The target is a DUF3006 domain-containing protein from Bacillota, and the sequence shown may be only one domain of it. The binder is a nanobody, a single antibody domain that reaches its target mainly through three loops: CDR1, CDR2 and CDR3. Residues are numbered sequentially along each chain shown, not by an antibody numbering scheme.

Target sequence: MKTLIGSVDRITENTAYIILNDDEHELQFSLDLLPEGVDEGMALTITIQRNKEEEIRLAREIEELRKGLDL

Starting nanobody: QVKLQESGGGLVQPGESLTLSCAVSVRVDILTALGWYRQAPGKQREMVASIYRRGRTNYLDSVKGRFTVSRDNTKNTVKLQMNSLKPEDTAIYYCNARVHEGGRLHKYWGQGTQVTVSS

Modelled complex:
């Protein structure tokens, strides 16, 4: 699990640009993917981790579709 | 509060160069980000170039390879070297600083300097 902390630098054309607190990196997010009310100057926490359950779910979905086609 | 004063704008021909300069009222090495925005008539203000406190730079795609942002911590200035200028670069250019104050990232702006590239 990796946690990123940053601040919203600007919002242009429904995209928020976030300067990370390392004062080096910038991220971009569609506002549609951010919590309601995110605005310039606010600080955000972003948590990133691998989702092994989703990997398994996707593999099962593909296999079920293949079985359905064989029927 | 941070005060910013731009200079160096003017009228040039396509392909020519200009250097913009911005005097900053505080130490530039403590600012989260420092750089340049521009606004052309009828368009939104857009980020052109930034230099972050740790020295990494970021550029608008359309100016990469032509524009260079730099700062001088001794003189408390930030500069924009603009090479190979095009009519599309015509805009008011604003110096901008970002600094953390009171739990928010705050922005400060200069008055702007006009750059006109003849068509």

The site combines strand residues, among them target Ser7, Asp9, Arg10, Ile19, Glu26 and Gly41, with loop residues such as target Asn21, Asp22, Asp23, Glu24 and Glu40. It is rich in acid, with a little greasy surface at Ile19 and one basic residue, Arg10.

The starting nanobody answers with arginines. In CDR2, binder Arg53 pairs with target Asp23 and Arg56 with Glu24. In CDR3, Arg98 pairs with Asp9 and Lys107 with Glu40, while Leu105 lies against Ser7, Asp9 and Gly41.

Both the structures and the binding verdicts here are computed, the verdicts being read from how the predicted interfaces look; nothing was measured. Each variant is compared with the parent, meaning the best design so far.

## Variant 1: Tyr52 to Arg

Binder Tyr52, in CDR2, rests against target Glu24 and Glu26 and hydrogen-bonds to Glu26. The swap replaces an aromatic ring with a long, positively charged chain. Is it predicted to improve, impair or maintain binding?

Result: Binding is predicted to hold about level, and the parent stays. Arg52 forms a salt bridge with target Asp23, hydrogen-bonds to the backbone of Leu20 and His25, and touches Ile19. Meanwhile Asn58 loses its hydrogen bond to Glu26, and Thr32 its contact with Ile19. The new charge pairing may simply be offset by these losses.

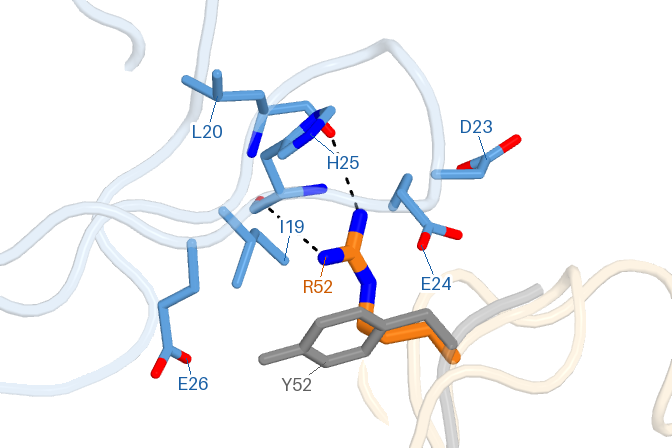
Tyr52 to Arg, with the old side chain in gray, the new one in orange and target residues, including Ile19, Asp23 and Glu26, in blue. Dashes in these pictures mark polar contacts in a single prediction; the text counts only contacts that most of the models share.

## Variant 2: Tyr52 to Trp, Gly103 to Ile, Arg104 to Asn

Tyr52 is joined by two CDR3 positions. Gly103 only grazes target Gly41, whereas the Arg104 side chain hydrogen-bonds to the backbone of Glu40 and lies against Gly41. The swaps bring a bigger ring, a branched greasy residue and a shorter, uncharged one. Do they push predicted affinity up or down?

Result: Down, by prediction, and the parent stays. The model does not place the new side chains dependably, so there are no replacement contacts to read. Losing the positive charge of Arg104 beside an acidic surface may contribute, but the three swaps cannot be separated here.

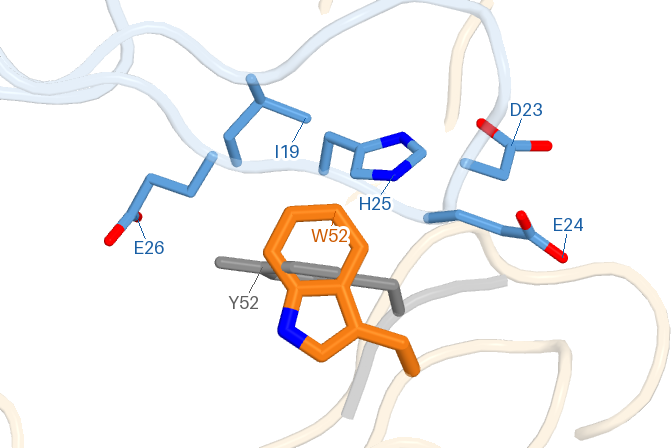
Tyr52 to Trp, shown with target residues including Asp23, Glu24 and Glu26.

## Variant 3: Tyr52 to Trp

This is the tryptophan swap by itself. The parent's Tyr52 still lies against target Glu24 and Glu26, with its hydrogen bond to Glu26. If the swap were adopted, would it be worth keeping?

Result: No, binding is predicted to decline, so the parent stays. Trp52 alone is therefore enough to bring a predicted loss, though its position is too uncertain to show how. One plausible reason is size: tryptophan is bulkier than tyrosine and may fit poorly in the same space.

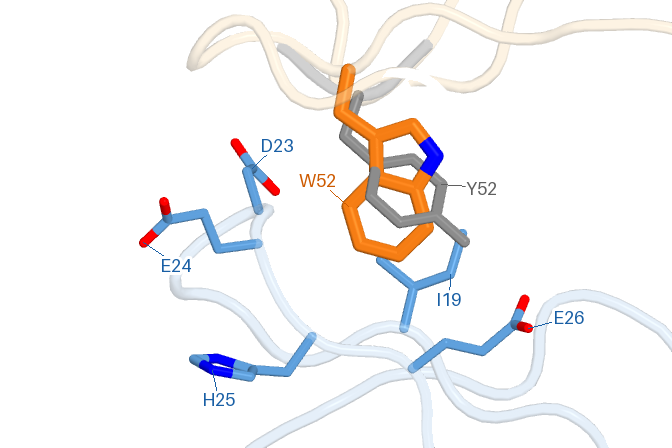
Tyr52 to Trp as a single swap, near target Ile19, Glu24 and Glu26.

## Variant 4: Thr32 to Tyr

Binder Thr32, in CDR1, is a small residue resting on target Ile19. Tyrosine adds a large aromatic ring that could, in principle, cover more of that greasy surface. Is complex formation favoured or disfavoured?

Result: Disfavoured, according to the prediction; the parent is unchanged. No trustworthy placement emerges for Tyr32, so its contacts stay unknown. The added bulk may be hard to accommodate where threonine fits.

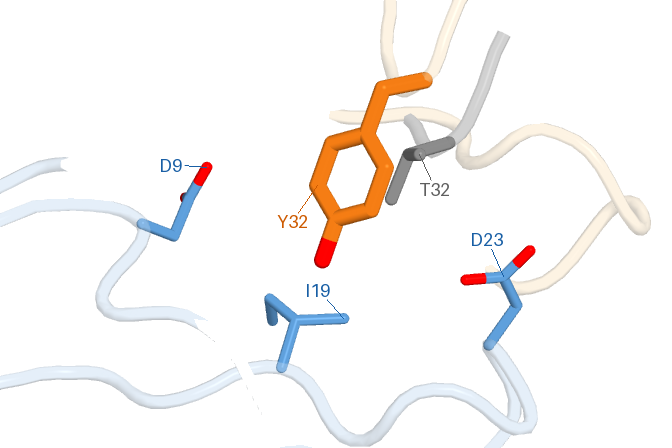
Thr32 to Tyr, with target Asp9, Ile19 and Asp23.

## Variant 5: Thr32 to Leu, Tyr52 to Asp, Arg53 to Ser

Three contact residues change together. Thr32 touches target Ile19, Tyr52 engages Glu24 and Glu26, and Arg53 holds Asp23 through a salt bridge. The variant offers a greasy side chain, a negative charge and a short polar residue in their place. Worth it?

Result: Probably not; binding is predicted to fall, and the parent stays. None of the three new side chains is placed with confidence. Asp52 puts a negative charge near target acids while Ser53 removes a positive one, so poorer charge matching is a reasonable suspicion. No single swap can be blamed.

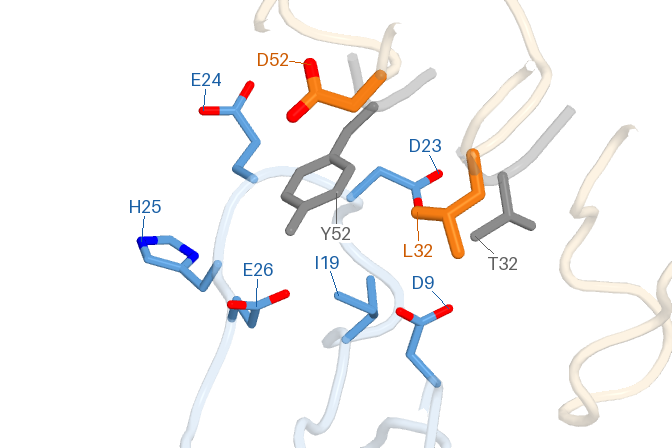
Tyr52 to Asp and Thr32 to Leu, near target Ile19, Asp23 and Glu26.

## Variant 6: Arg53 to Lys

Binder Arg53, in CDR2, packs against target Asp23 and forms a salt bridge with it. Lysine keeps the positive charge on a differently shaped side chain. What is the predicted impact on binding strength?

Result: Binding strength is predicted to be essentially unaffected, and the parent stays. Lys53 keeps the salt bridge with Asp23, and its backbone hydrogen-bonds to that residue's backbone. Nearby, Arg54 gains a side-chain hydrogen bond to the backbone of Asp22, but Arg56 loses its salt bridge with Glu24. Conserving the charge probably explains why so little changes overall.

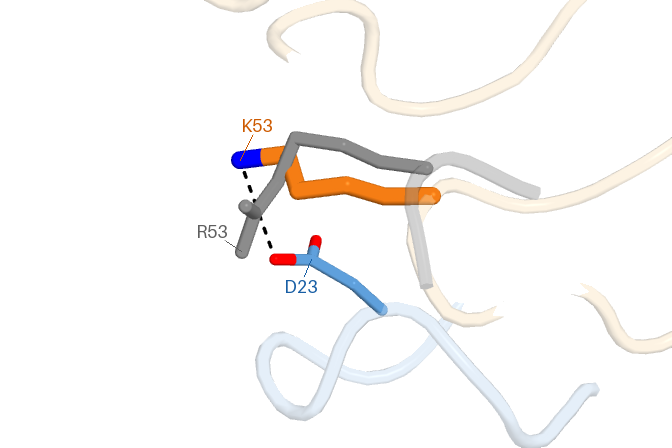
Arg53 to Lys, facing target Asp23.

## Variant 7: Tyr52 to Arg, Asn58 to Phe

Tyr52 and Asn58 are both in CDR2, and both hydrogen-bond to target Glu26. Here one becomes a charged chain and the other an uncharged aromatic ring. Is the pair predicted to improve, impair or maintain binding?

Result: The pair is predicted to impair binding, so the parent stays. Neither new side chain has a dependable position. Arg52 was predicted to be neutral by itself, so the trouble lies with Phe58 or with the combination. Losing Asn58's polar group beside Glu26 is one possible cause, but this variant cannot confirm it.

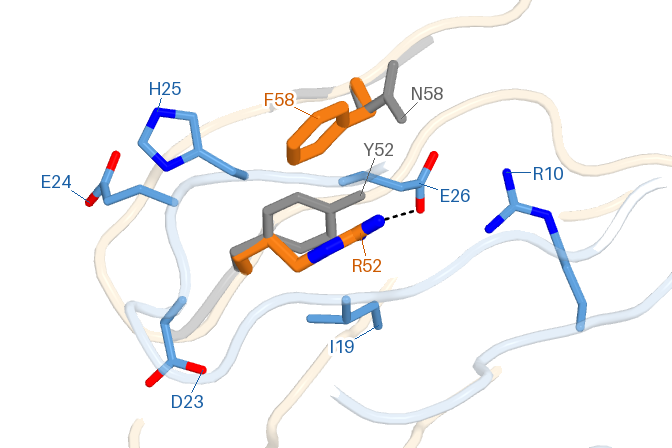
Tyr52 to Arg and Asn58 to Phe, around target Arg10, Asp23 and Glu26.

## Variant 8: Arg53 to Met, Lys107 to Gly

Arg53 pairs with target Asp23. Lys107, in CDR3, forms a salt bridge with Glu40, while its side chain also hydrogen-bonds to the backbone of Asp9. The swaps take away both positive charges. Do they push predicted affinity up or down?

Result: Down, the model expects, and the parent stays. The new residues are not confidently positioned. Neither methionine nor glycine can form a salt bridge with an acid, which probably matters at so acidic a site, though the share owed to each swap is unknown.

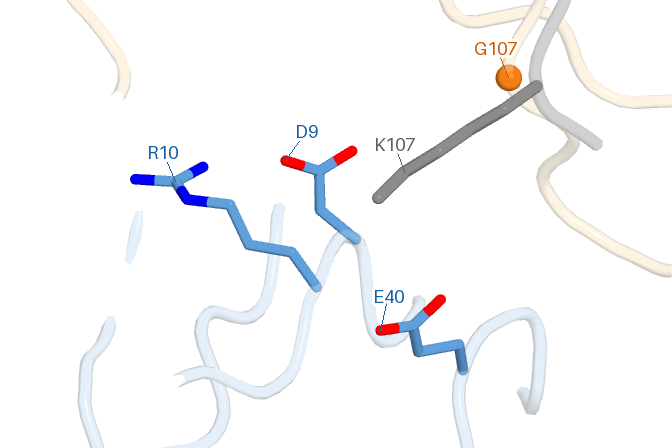
Lys107 to Gly, with target Asp9, Arg10 and Glu40.

## Variant 9: Arg53 to Trp

The parent's Arg53 still has its salt bridge with target Asp23. Tryptophan offers a broad aromatic surface but no positive charge. Would this swap be worth keeping for binding?

Result: No, binding is predicted to decline, and the parent remains. Trp53 has no reliable placement. With lysine predicted to be neutral here and tryptophan unfavourable, positive charge looks more useful than aromatic bulk opposite Asp23.

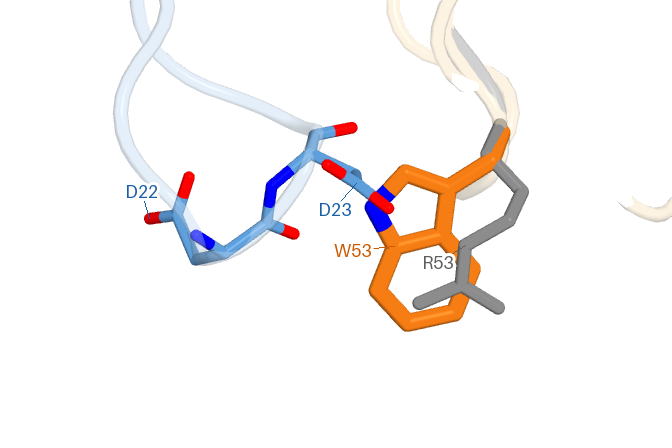
Arg53 to Trp, laid onto the earlier design's pose, with target Asp22 and Asp23.

## Variant 10: Tyr52 to Phe, Gly103 to Ala, Leu105 to Lys

Tyr52 contacts target Glu24 and Glu26; Gly103 comes only lightly near Gly41. Leu105 packs on Ser7, Asp9 and Gly41, and its backbone hydrogen-bonds to that of Gly41. The variant removes tyrosine's hydroxyl, adds a methyl at 103 and puts a charge at 105. Is complex formation favoured or disfavoured?

Result: Disfavoured, by prediction; the parent stays. The new side chains are not confidently resolved. Phenylalanine cannot make the side-chain hydrogen bond to Glu26 that tyrosine makes, which may be part of the loss, but the three effects remain tangled.

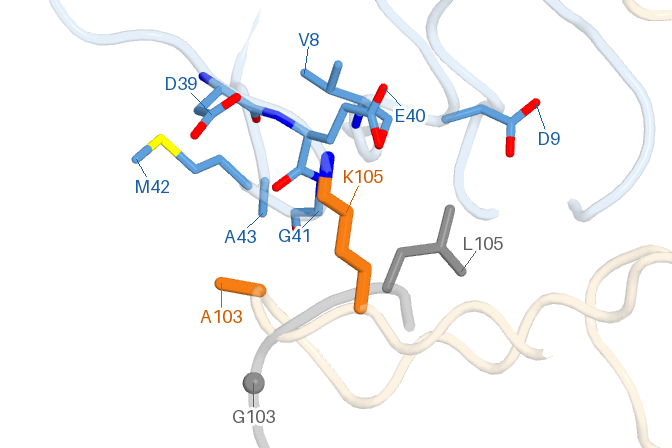
Leu105 to Lys and Gly103 to Ala, laid onto the earlier design's pose, near target Asp9, Glu40 and Gly41.

## Variant 11: Asn58 to Phe

Here the phenylalanine swap stands alone, with Tyr52 kept. Asn58 hydrogen-bonds to target Glu26, and phenylalanine gives up that polar group for a larger aromatic ring. Worth it?

Result: Probably, yes. A gain in binding is predicted, and this variant becomes the new parent. Phe58 packs on Glu26, while Tyr52 now also reaches Ile19. The larger ring may provide more contact surface than asparagine, enough to outweigh the lost hydrogen bond.

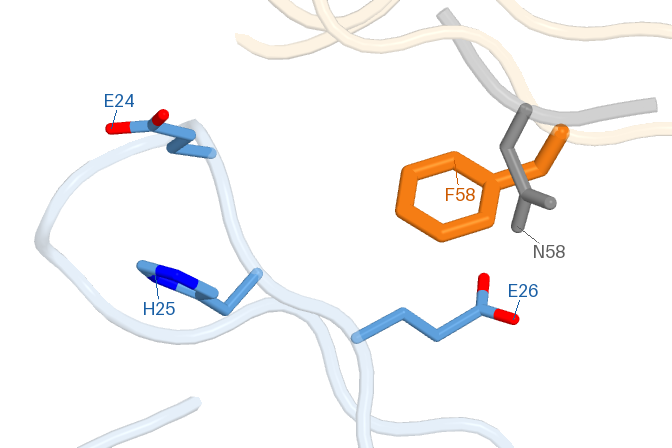
Asn58 to Phe, beside target Glu24, His25 and Glu26.

## Variant 12: Tyr52 to His, Arg104 to Tyr, Leu105 to His

In the new parent, Tyr52 touches target Ile19, Asp23, Glu24 and Glu26 and hydrogen-bonds to Glu26. Arg104 still holds the backbone of Glu40, and Leu105 still packs on Ser7, Asp9 and Gly41. All three change at once. What is the predicted impact on binding strength?

Result: Binding strength is predicted to decrease by a large margin, and the parent stays. No new side chain is placed with confidence. Exchanging greasy Leu105 for a polar ring and charged Arg104 for a neutral one may weaken the CDR3 contacts, but the individual contributions cannot be separated.

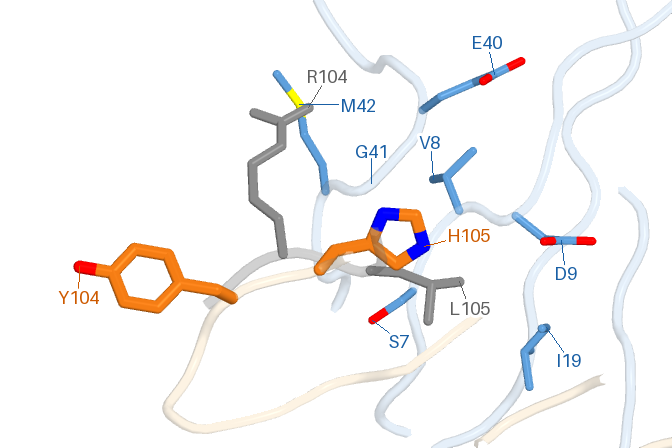
Leu105 to His and Arg104 to Tyr, laid onto the earlier design's pose, near target Ser7, Asp9, Glu40 and Gly41.

## Variant 13: Tyr52 to Arg, His100 to Arg

Tyr52 makes the broad contacts just described, whereas His100, in CDR3, only brushes target Ser7. The variant places a long, positive side chain at each position. Is it predicted to strengthen, weaken or maintain binding?

Result: A gain in binding is predicted, and this variant becomes the new parent. Arg100 forms a salt bridge with target Asp23 and hydrogen-bonds to Ser7, Asn21 and the backbone of Ile19 and Leu20. Arg52 forms a salt bridge with Glu26. Because Arg52 with Phe58 but without Arg100 was predicted to be unfavourable, Arg100 probably supplies the gain, through charge and reach.

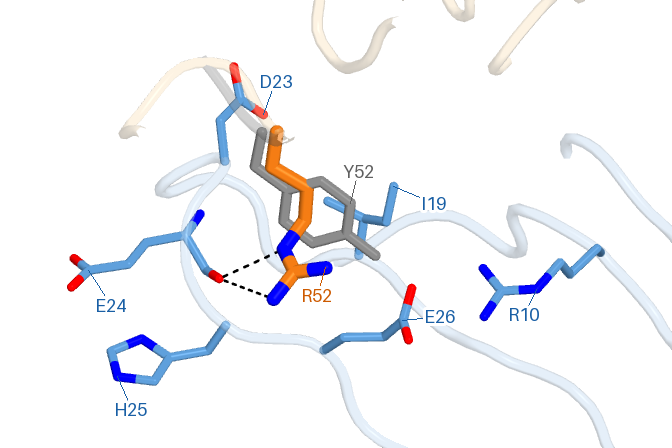
Tyr52 to Arg, among target Ile19, Asp23, Glu24 and Glu26.

## Variant 14: Arg52 to Ile, Arg104 to Gln

Arg52 now has its salt bridge with target Glu26 and a side-chain hydrogen bond to the backbone of Glu24. Arg104 hydrogen-bonds to the backbone of Glu40. Both arginines give way to uncharged residues. Do the swaps push predicted affinity up or down?

Result: Down, in the model's estimate, so the parent stays. Ile52 still packs on Ile19, Asp23 and Glu24, but the salt bridge is gone. Gln104 keeps only its contact with Gly41. Contact without charge seems a poor substitute here, though the two swaps are not separated.

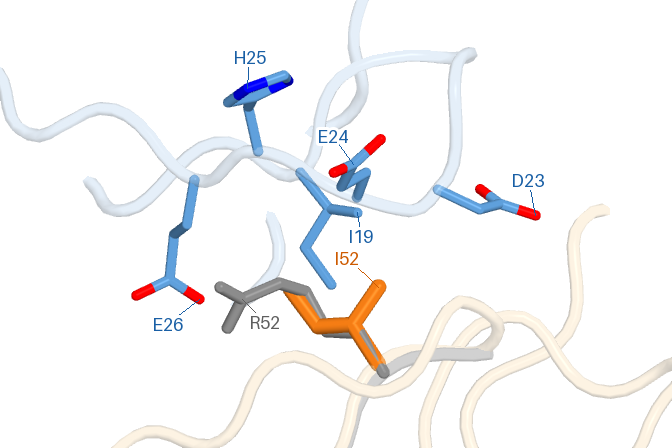
Arg52 to Ile, with target Ile19, Asp23, Glu24 and Glu26.

## Variant 15: Ile30 to Ser, Leu34 to Val, Gly102 to Tyr

Ile30 and Leu34 are in CDR1 and Gly102 is in CDR3. None has a steady contact with the target. The swaps make one position polar, trim another and add an aromatic ring at the third. Would they be worth keeping?

Result: Yes, binding is predicted to improve, and this variant becomes the new parent. None of the new side chains steadily touches the target either. The one added contact is a hydrogen bond between the backbones of binder Arg53 and target Asp23. Any benefit may be indirect, but the contacts do not explain it or show which swap matters.

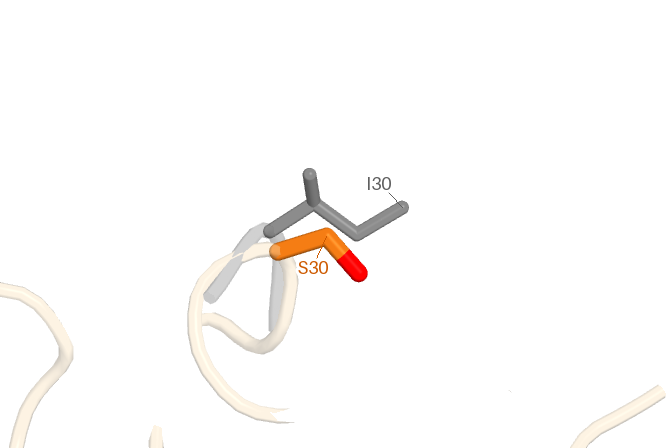
Ile30 to Ser, with no target residue close enough to be drawn.

## Variant 16: Arg53 to Ser, Arg100 to His

Both arginines form salt bridges with target Asp23. Arg100 also hydrogen-bonds to Ser7, Asn21 and the backbone of Ile19 and Leu20. Serine is short and uncharged, and histidine is shorter than arginine and less dependably charged. Is complex formation favoured or disfavoured?

Result: Strongly disfavoured, by prediction, and the parent stays. The replacements have no dependable positions. Weakening two positive partners of the same acid is a likely reason for so large a predicted drop, although how it divides between them is unknown.

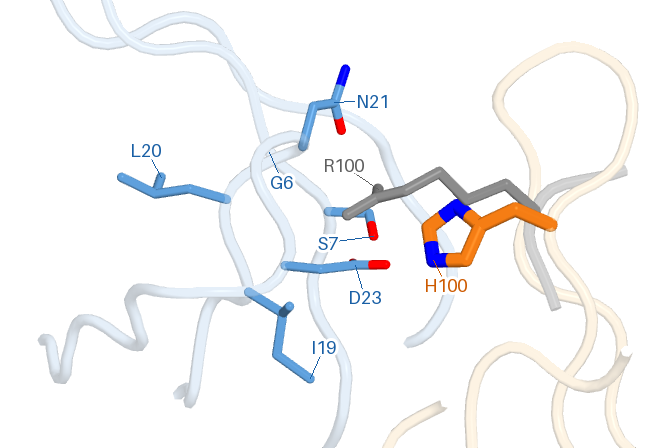
Arg100 to His, near target Ser7, Ile19, Asn21 and Asp23.

## Variant 17: Thr32 to Lys, Phe58 to Leu

Thr32 packs on target Ile19 and Asp23, while Phe58 lies only lightly against Arg10 and Glu26. Lysine adds length and charge in CDR1; leucine replaces the aromatic ring in CDR2. Worth it?

Result: Probably not; binding is predicted to fall a long way, and the parent stays. Neither new side chain is confidently placed. Lysine is much longer than threonine and may crowd a tight spot despite the acid nearby, but the leucine swap could also contribute.

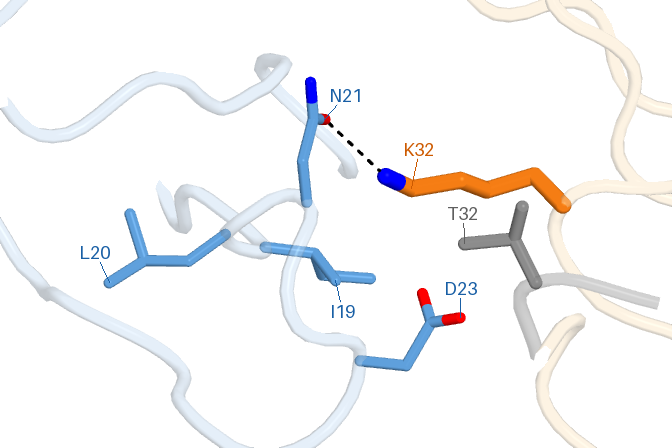
Thr32 to Lys, with target Ile19, Leu20, Asn21 and Asp23.

## The best design

Variant 15 is the overall best, predicted to bind far better than the starting nanobody. It carries Ser30, Val34, Arg52, Phe58, Arg100 and Tyr102. Its modelled interface earns only moderate confidence, and whether it truly binds is unknown.

Final nanobody: QVKLQESGGGLVQPGESLTLSCAVSVRVDSLTAVGWYRQAPGKQREMVASIRRRGRTFYLDSVKGRFTVSRDNTKNTVKLQMNSLKPEDTAIYYCNARVREYGRLHKYWGQGTQVTVSS

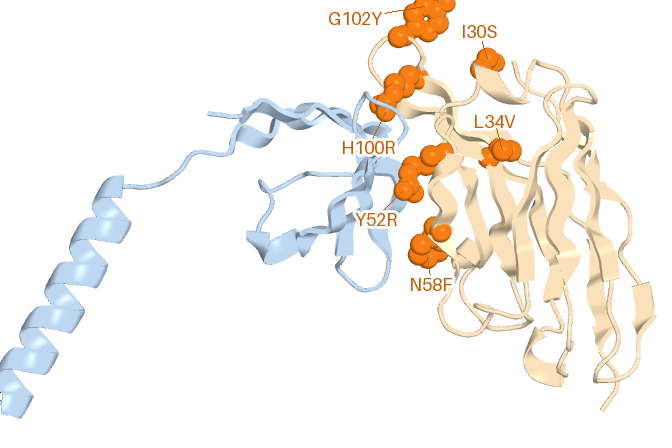
The whole final complex, with the target in pale blue, the binder in pale orange and the side chains that differ from the start as orange spheres.

## What this target wants from a binder

The predictions favor positive side chains set against the target's acids. At binder position 53, opposite Asp23, arginine and lysine are about equal, tryptophan is worse, and serine and methionine appear only in losing combinations. At 100, a long arginine reaching Asp23 and its neighbours looks valuable, at least alongside Arg52 and Phe58. Arg56, Arg98 and Lys107 pair with Glu24, Asp9 and Glu40; of these, only Lys107 was varied, in a losing pair.

Position 52 depends on its surroundings. Tyrosine and arginine are predicted to be level in the starting design, and arginine belongs to the best one, while tryptophan is unfavourable. At 58, phenylalanine is predicted to help when Tyr52 is present, and also features in the final design with Arg52 and Arg100.

Position 32 favors small threonine: tyrosine alone is predicted to be worse, and leucine and lysine fall within losing combinations. In CDR3, keeping Arg104 and greasy Leu105 is the cautious choice, since every variant that changes either is predicted to be worse, always with other swaps present.

What to avoid, then, is giving up positive charge opposite Asp23, adding bulk at 32, or assuming that a larger greasy surface can replace a salt bridge. Residues away from the interface deserve attention too, though the reason for their apparent benefit remains open.